Scientist: The starting design is a nanobody against heat shock protein Hsp15 from Alphaproteobacteria.

The target sequence is: MAEERQRIDKWLWFARVVKTRPLAQALAESGKVRVNGRKIDAAAQPVRIGDVLTIGIAGRVRILEVAGFAERRGSHPEAIRLYVDRSPTPEPAPEDEES

The nanobody starts as: EVQLVESGGGLVQAGGSLRLFCAASGFTVSNALMAWLRQAPGKRREWVAYIIDENMLNYADSVRDRFTISRDNAKNTVSLQMNSLKPEDTAIYFCAATENFDFRIRSFIKLFDHWGQGTQVTVSS

Predicted structure:
């Protein structure tokens, strides 16, 4: 099978992480994006299914796992199928073991 | 050997301010996800703030706008400035770190490889 990958700037735009294609390119080049923990600075950086993106945007952090690719910027329901949102929530931690 | 040592805890009156410090050794804080968590009596440990970079940080809603996380790469420390303190902020505060940004792990607590021993913050009314 051919490997499936997509440029991160296209993916960000198709996934509706940003509102415009130029913003997707700028974000990818900004130093505010990590792929599997590694900082990137190129809009052409490929991403693959299962990669986890950490994205600093508008003073917030989004953590998105790549779940699919698109060939166009579709509707919001189509866009949310491209990722799994892994951003931390205020979920209580289990209590530590007694020791 | 990796170590995290918290300091700056203590007793403070409601409305007051306190600054916690976390000194790291055995790794470089600028290459790590650094976090503060807290555990109040009878409650589960919860995350408070985390920092990946000066522009990549986040806060729990309960402390947003009152607490500020920052790091000092020259001193290899992370700090938590706590303003407008409330009795509800009373807890043991823990510094935590990981150099492995594997967010595929669903539990935020399990993400961290290294923990400090904690420092007590008590806010009196």
């Amino acid at each position: 099978m051919a490997e499936e990958r997509q440029r991160i700037d296209k993916w960000l735009w198709f996934a509706r992480v940003v509102k415009t294609r130029p913003l997707a390119q700028a974000l990818a080049e900004s130093g505010k994006v990590r792929v599997n923990g590694r900082k990137i600075d190129a809009a052409a950086q490929p991403v693959r299914i299962g990669d986890v993106l950490t994205i600093g945007i508008a003073g917030r952090v989004r953590i998105l796992e790549v779940a699919g690719f698109a060939e166009r910027r579709g509707s919001h329901p189509e866009a949310i199928r491209l990722y799994v949102d892994r951003s931390p929530t205020p979920e209580p931690a289990p209590e530590d073991e007694e020791s | 050997e990796v170590q995290l040592v918290e300091s700056g805890g203590g007793l403070v009156q409601a409305g007051g301010s306190l600054r916690l410090f976390c000194a790291a050794s055995g790794f470089t804080v600028s290459n790590a996800l650094m976090a503060w968590l807290r555990q109040a009596p009878g409650k589960r440990r919860e995350w408070v703030a985390y920092i990946i970079d000066e522009n990549m940080l986040n806060y729990a809603d309960s402390v947003r706008d009152r607490f500020t996380i920052s790091r000092d790469n020259a001193k290899n420390t992370v700090s938590l400035q706590m303003n407008s303190l409330k009795p509800e902020d009373t807890a043991i505060y823990f510094c935590a770190a990981t150099e492995n940004f594997d967010f595929r792990i669903r539990s935020f607590i399990k993400l961290f490889d290294h923990w400090g021993q904690g420092t007590q913050v008590t806010v009196s009314s």

How does it sit on the target?

Colleague: Its placement is uncertain. All structures and binding effects here are computed predictions, not measurements. Residues are numbered sequentially along each chain, not by an antibody scheme.

Scientist: The first trial is L to I at position 57, in the binder's CDR2 loop. What happens?

Colleague: Predicted binding is stronger, and this becomes the incumbent, the best design so far. The nanobody now has a defined pose, with I57 grazing target G59, R60 and V61. Such light contact explains little, though isoleucine's branching near the backbone may favor an extended shape here.

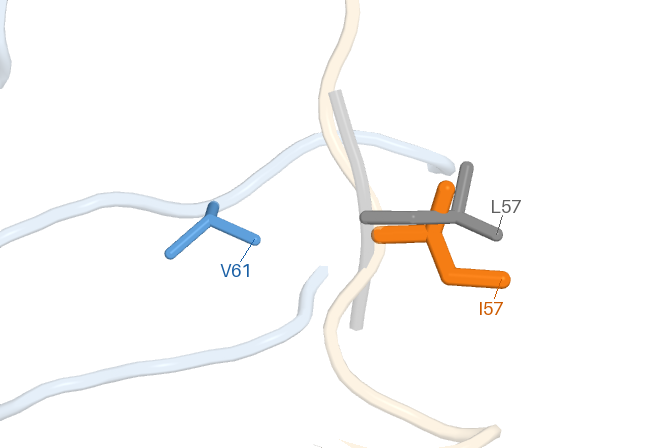
L to I at position 57 near target V61, with the old side chain gray, the new one orange and target residues blue. Each close-up shows one of several predicted models, with close polar atoms joined by dashes; the discussion ignores those that don't recur across predictions.

Scientist: What about N to F at position 58 in CDR2, with F to I at position 103 and R to Q at position 104 in CDR3?

Colleague: Predicted affinity falls sharply, and the pose becomes uncertain. In the incumbent, N58 lies against target R60 and V61, F103 against target V52 and I63, and R104 touches target V52 while hydrogen bonding to the backbone of target G50. No single replacement can be blamed.

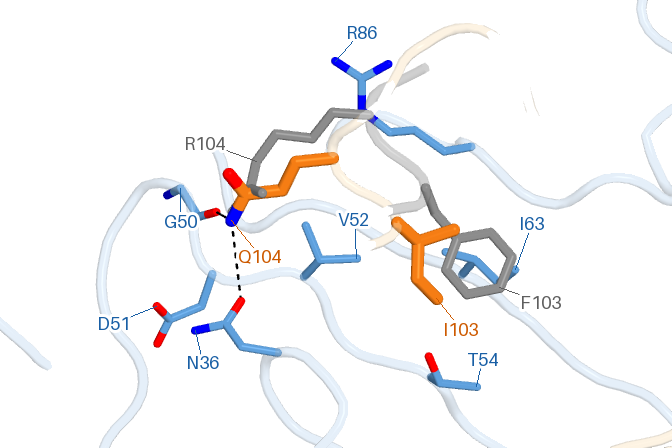
R to Q at position 104 and F to I at position 103, with target G50, V52 and I63.

Scientist: And Y to S at position 50, in CDR2?

Colleague: That is a large predicted loss. Y50 rests on target V61 and P88, and with serine there is no reliable pose. Serine is probably too small and polar to cover that nonpolar patch.

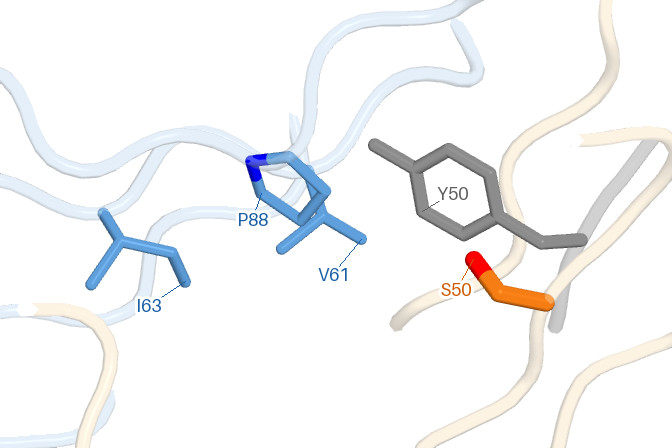
Y to S at position 50, with target V61, I63 and P88.

Scientist: What does R to L at position 106, in CDR3, do?

Colleague: Predicted binding is about unchanged, so the incumbent stays. R106 only brushes target E95 and D96, and leucine finds no lasting partner. Binder R44 also loses contact with target P94, suggesting that the target's acidic tail contributes little.

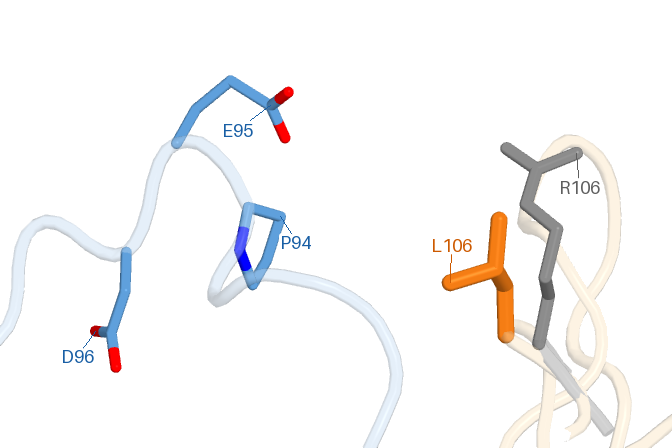
R to L at position 106, with target P94, E95 and D96.

Scientist: Suppose we combine M to Y at position 56 and N to I at position 58, both in CDR2, with R to L at position 104.

Colleague: That variant is predicted to bind far worse, with no dependable placement. M56 lies against target K32, V33, R34 and T54, where a rigid ring may not fit. But the replacements also alter the contact with target R60 and V61 and remove the side chain that bonds to target G50, so the cause is unresolved.

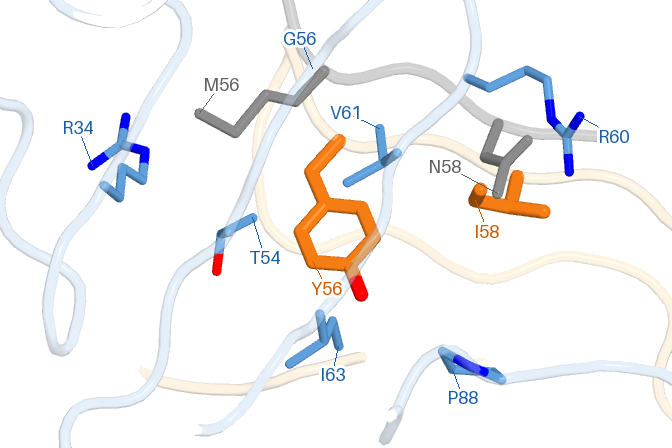
M to Y at position 56 and N to I at position 58, with target R34, T54, R60 and V61.

Scientist: How does I to Y at position 52, in CDR2, fare?

Colleague: Predicted affinity is much lower. I52 leans on target R34, whose side chain has a nonpolar stem beneath its charged tip. Tyrosine leaves the pose unsettled, perhaps because it crowds that arginine.

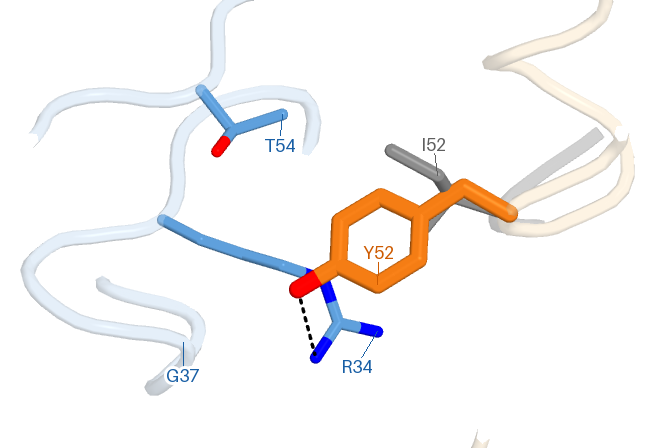
I to Y at position 52, with target R34, G37 and T54.

Scientist: What about Y to M at position 50?

Colleague: Predicted binding is weaker, so Y50 stays. The variant cannot be placed reliably. Methionine is nonpolar, which may explain why it costs less than serine, but it offers target V61 and P88 no flat ring.

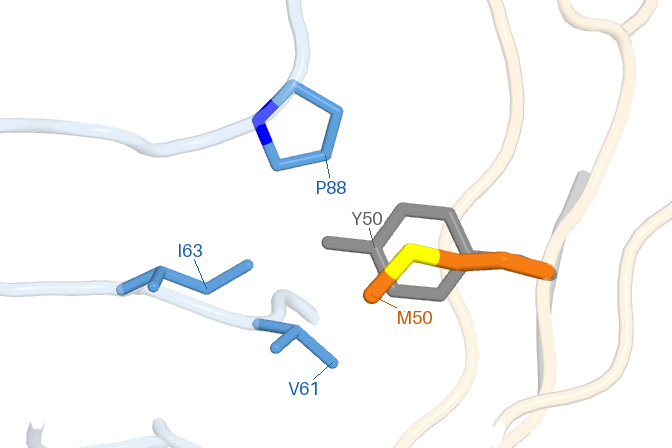
Y to M at position 50, with target V61, I63 and P88.

Scientist: And M to L at position 56?

Colleague: Predicted affinity rises sharply, and L56 joins the incumbent. Leucine keeps methionine's contacts with target R34 and T54, but trades target K32 and V33 for I55 and V61. Binder N55 gains a hydrogen bond to the backbone of target G31, while binder R44 leaves target P94. The branched side chain seems to seat CDR2 better against the target's strands.

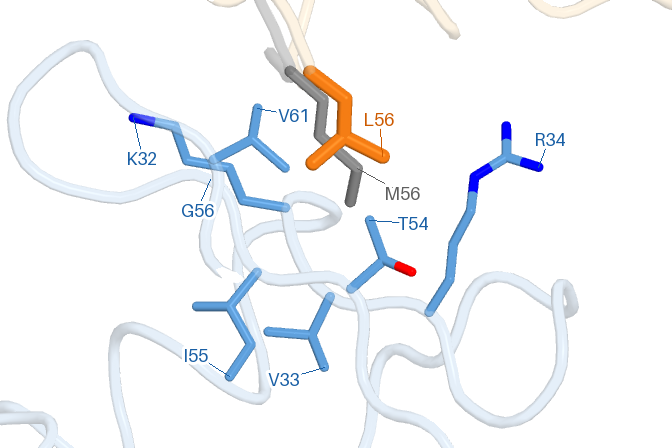
M to L at position 56, with target K32, V33, R34, T54, I55 and V61.

Scientist: What comes of F to R at position 108, in CDR3?

Colleague: A predicted loss. F108 lies against target P88, whereas arginine holds no consistent contact. Aromatic rings stack well on proline, and a flexible, charged chain is probably a poor substitute.

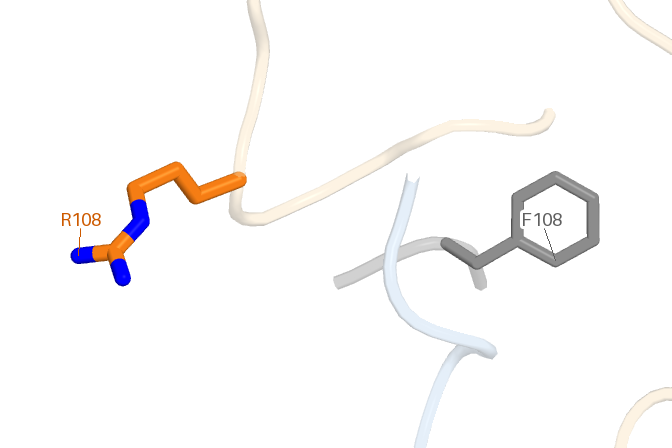
F to R at position 108, with the old binder laid onto the new pose and no target residue close enough to draw.

Scientist: How about Y to I at position 50?

Colleague: It is predicted to bind much worse. Isoleucine only skims target V61 and P88, which tyrosine covers. Taken with serine and methionine, this suggests that the position needs the ring's reach and shape, beyond simple hydrophobicity.

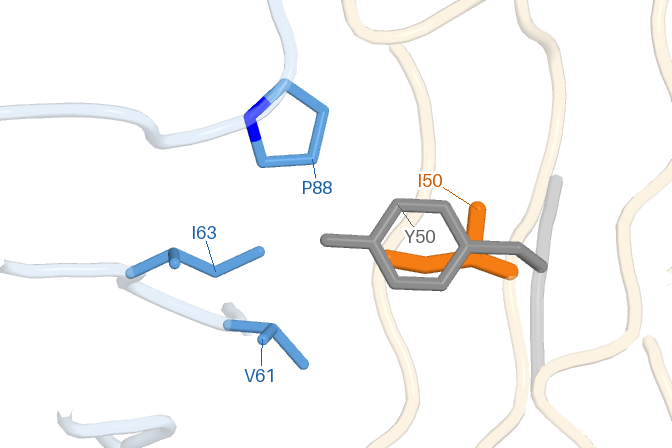
Y to I at position 50, with target V61, I63 and P88.

Scientist: Take D to E at position 53 and N to Y at position 55, in CDR2, with F to L at position 108.

Colleague: Predicted binding is far weaker, and no clear pose emerges. In the incumbent, D53 forms a salt bridge with target R34, N55 bonds to target G31 and touches K32, and F108 meets target P88. Glutamate keeps the charge but is longer, tyrosine adds bulk, and leucine lacks a ring. Any of these could matter.

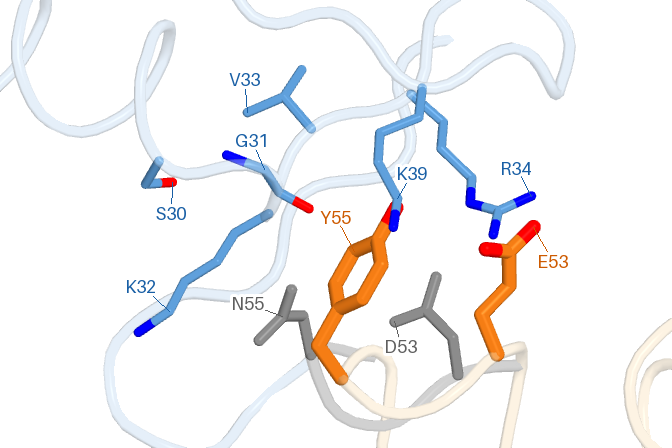
N to Y at position 55 and D to E at position 53, with the variant laid onto the earlier design's pose near target G31, K32 and R34.

Scientist: What happens with F to Y at position 101, in CDR3?

Colleague: It gives a predicted gain and is carried forward. F101 has no persistent target contact, while Y101 just reaches target R34 and G37. Binder R104 also picks up target E65. The added hydroxyl may suit this polar edge, though the contacts are too light for a firm explanation.

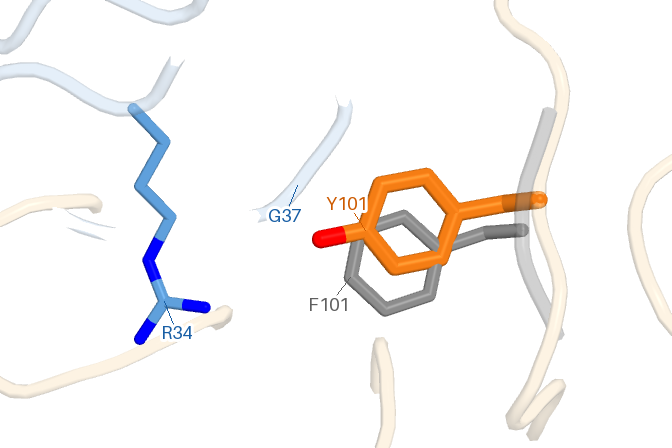
F to Y at position 101, with target R34 and G37.

Scientist: And N to D at position 55?

Colleague: Predicted affinity falls. Aspartate still touches target K32 but loses the hydrogen bond to target G31, plausibly because it cannot donate to a backbone carbonyl as asparagine can. Binder F103 also loses target V52, and a new backbone hydrogen bond between binder W47 and target P90 does not compensate.

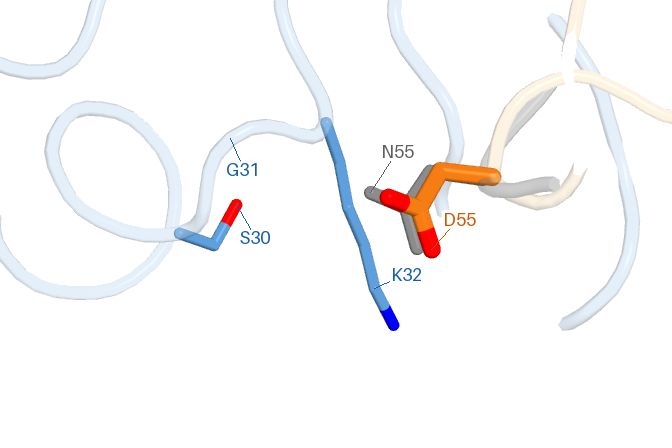
N to D at position 55, with target S30, G31 and K32.

Scientist: What does D to Q at position 53 do?

Colleague: It brings a large predicted loss. In the incumbent, D53 forms salt bridges with target R34 and K39, whereas neutral glutamine only hydrogen bonds to R34. Binder E54 takes up target K39, but nearby packing shifts, and binder I52 comes off target R34. The negative charge seems to matter at this exact position.

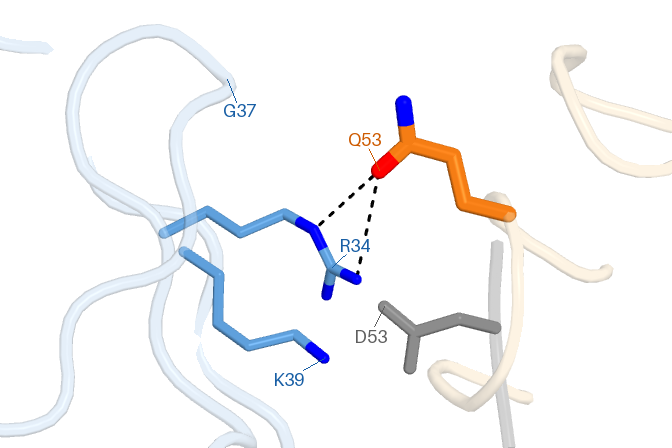
D to Q at position 53, with target R34, G37 and K39.

Scientist: How does L to V at position 56 compare with the incumbent?

Colleague: Predicted affinity is far lower, and the placement becomes doubtful. Valine is nonpolar but shorter, and probably cannot span target R34, T54, I55 and V61 as leucine does.

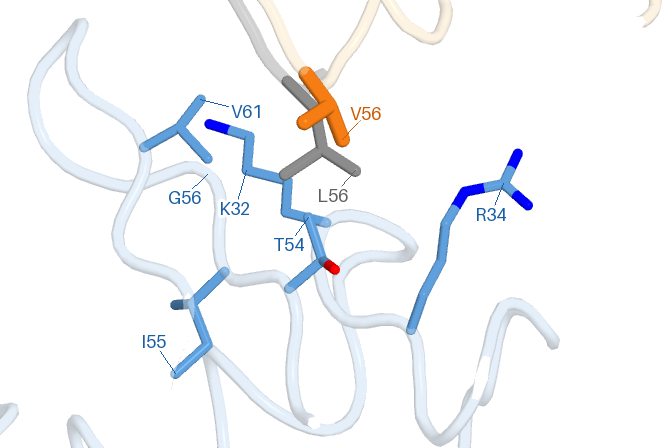
L to V at position 56, with target R34, T54, I55 and V61.

Scientist: And L to T at position 56?

Colleague: Predicted binding is much weaker here too. Of leucine's target partners, threonine keeps only V61. It resembles valine in size and branching, so lost reach is a likelier shared cause than polarity.

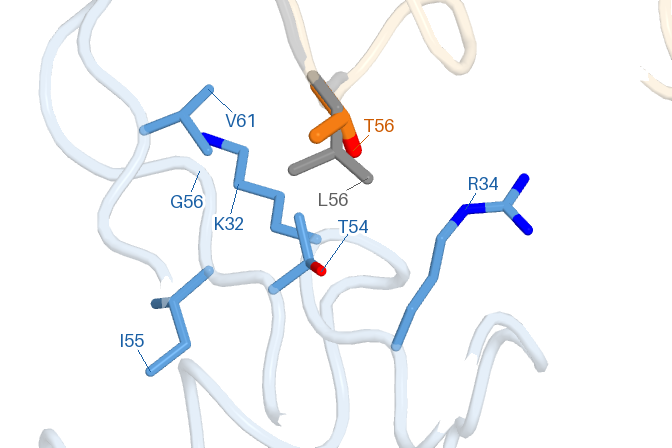
L to T at position 56, with target R34, T54, I55 and V61.

Scientist: What about F to Q at position 103?

Colleague: Predicted affinity falls steeply. F103 covers target V52 and I63, while glutamine leaves them and merely grazes target R86. Binder R104 loses target V52 too, although binder Y50 gains contact with target P88. A polar amide appears ill suited to this hydrophobic strand surface.

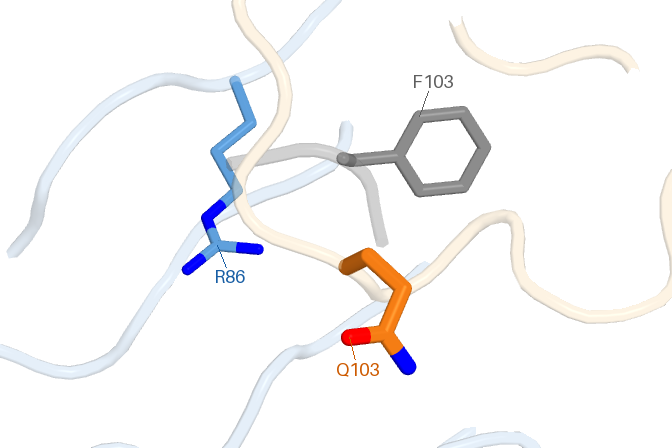
F to Q at position 103 near target R86, with the old binder laid onto the new pose.

Scientist: What happens with N to D at position 58, plus N to Q at position 100 and D to E at position 113 in CDR3?

Colleague: The variant is predicted to bind better, and all three replacements are kept. D58 retains asparagine's contacts with target R60 and V61 and adds a hydrogen bond to the V61 backbone. Its charge may also suit the nearby arginine. Binder Y50 gains contact with target P88. Positions 100 and 113 make no stable target contact before or after, but this trial cannot separate the three effects.

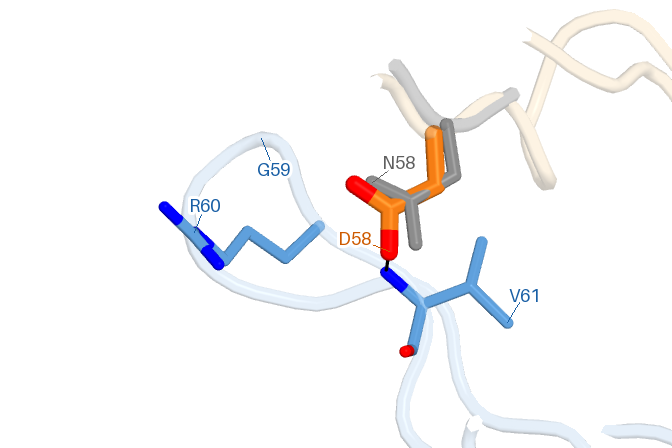
N to D at position 58, with target G59, R60 and V61.

Scientist: Which design ranks best overall?

Colleague: That one, with far stronger predicted binding than the start and a confidently modelled interface. It carries M to L at position 56, L to I at position 57, N to D at position 58, N to Q at position 100, F to Y at position 101 and D to E at position 113.

Its sequence is: EVQLVESGGGLVQAGGSLRLFCAASGFTVSNALMAWLRQAPGKRREWVAYIIDENLIDYADSVRDRFTISRDNAKNTVSLQMNSLKPEDTAIYFCAATEQYDFRIRSFIKLFEHWGQGTQVTVSS

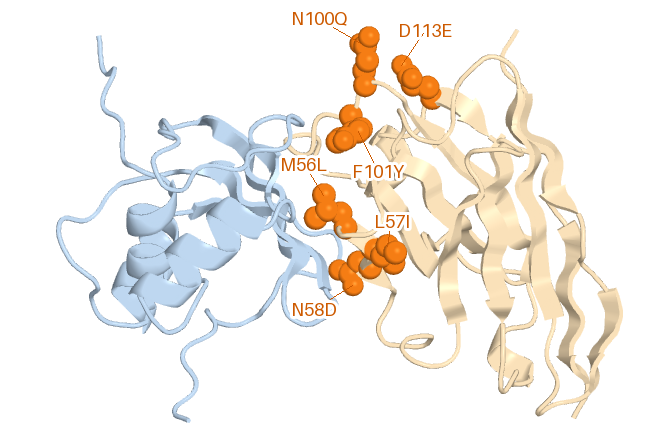
The whole final complex, with the target pale blue, the binder pale orange and side chains that differ from the start as orange spheres.

Scientist: So what does this target want from a binder?

Colleague: The predictions favor well-fitted nonpolar side chains across its strands, bordered by specific polar contacts. In CDR2, that means leucine at 56 for target R34, T54, I55 and V61, tyrosine at 50 for target V61 and P88, and isoleucine at both 52 and 57. The polar partners are aspartate at 53 for target R34 and a hydrogen bond donor, asparagine, at 55 for target G31. Aspartate at 58 fits beside target R60 and V61, though its support comes from a combined trial.

In CDR3, they favor phenylalanine at 103 over target V52 and I63, phenylalanine at 108 against target P88, and tyrosine at 101. Binder R104 contacts target V52 and E65. In the framework, W47 meets target P88, D61 forms a salt bridge with target R60, and R64 bonds to the backbone of target G59, but none of these is varied alone. Position 106 tolerates leucine.

The predictions argue against shortening binder residue 56, putting a bulky ring at 52, neutralizing 53, making 55 acidic, or giving up the aromatic rings at 50, 103 and 108.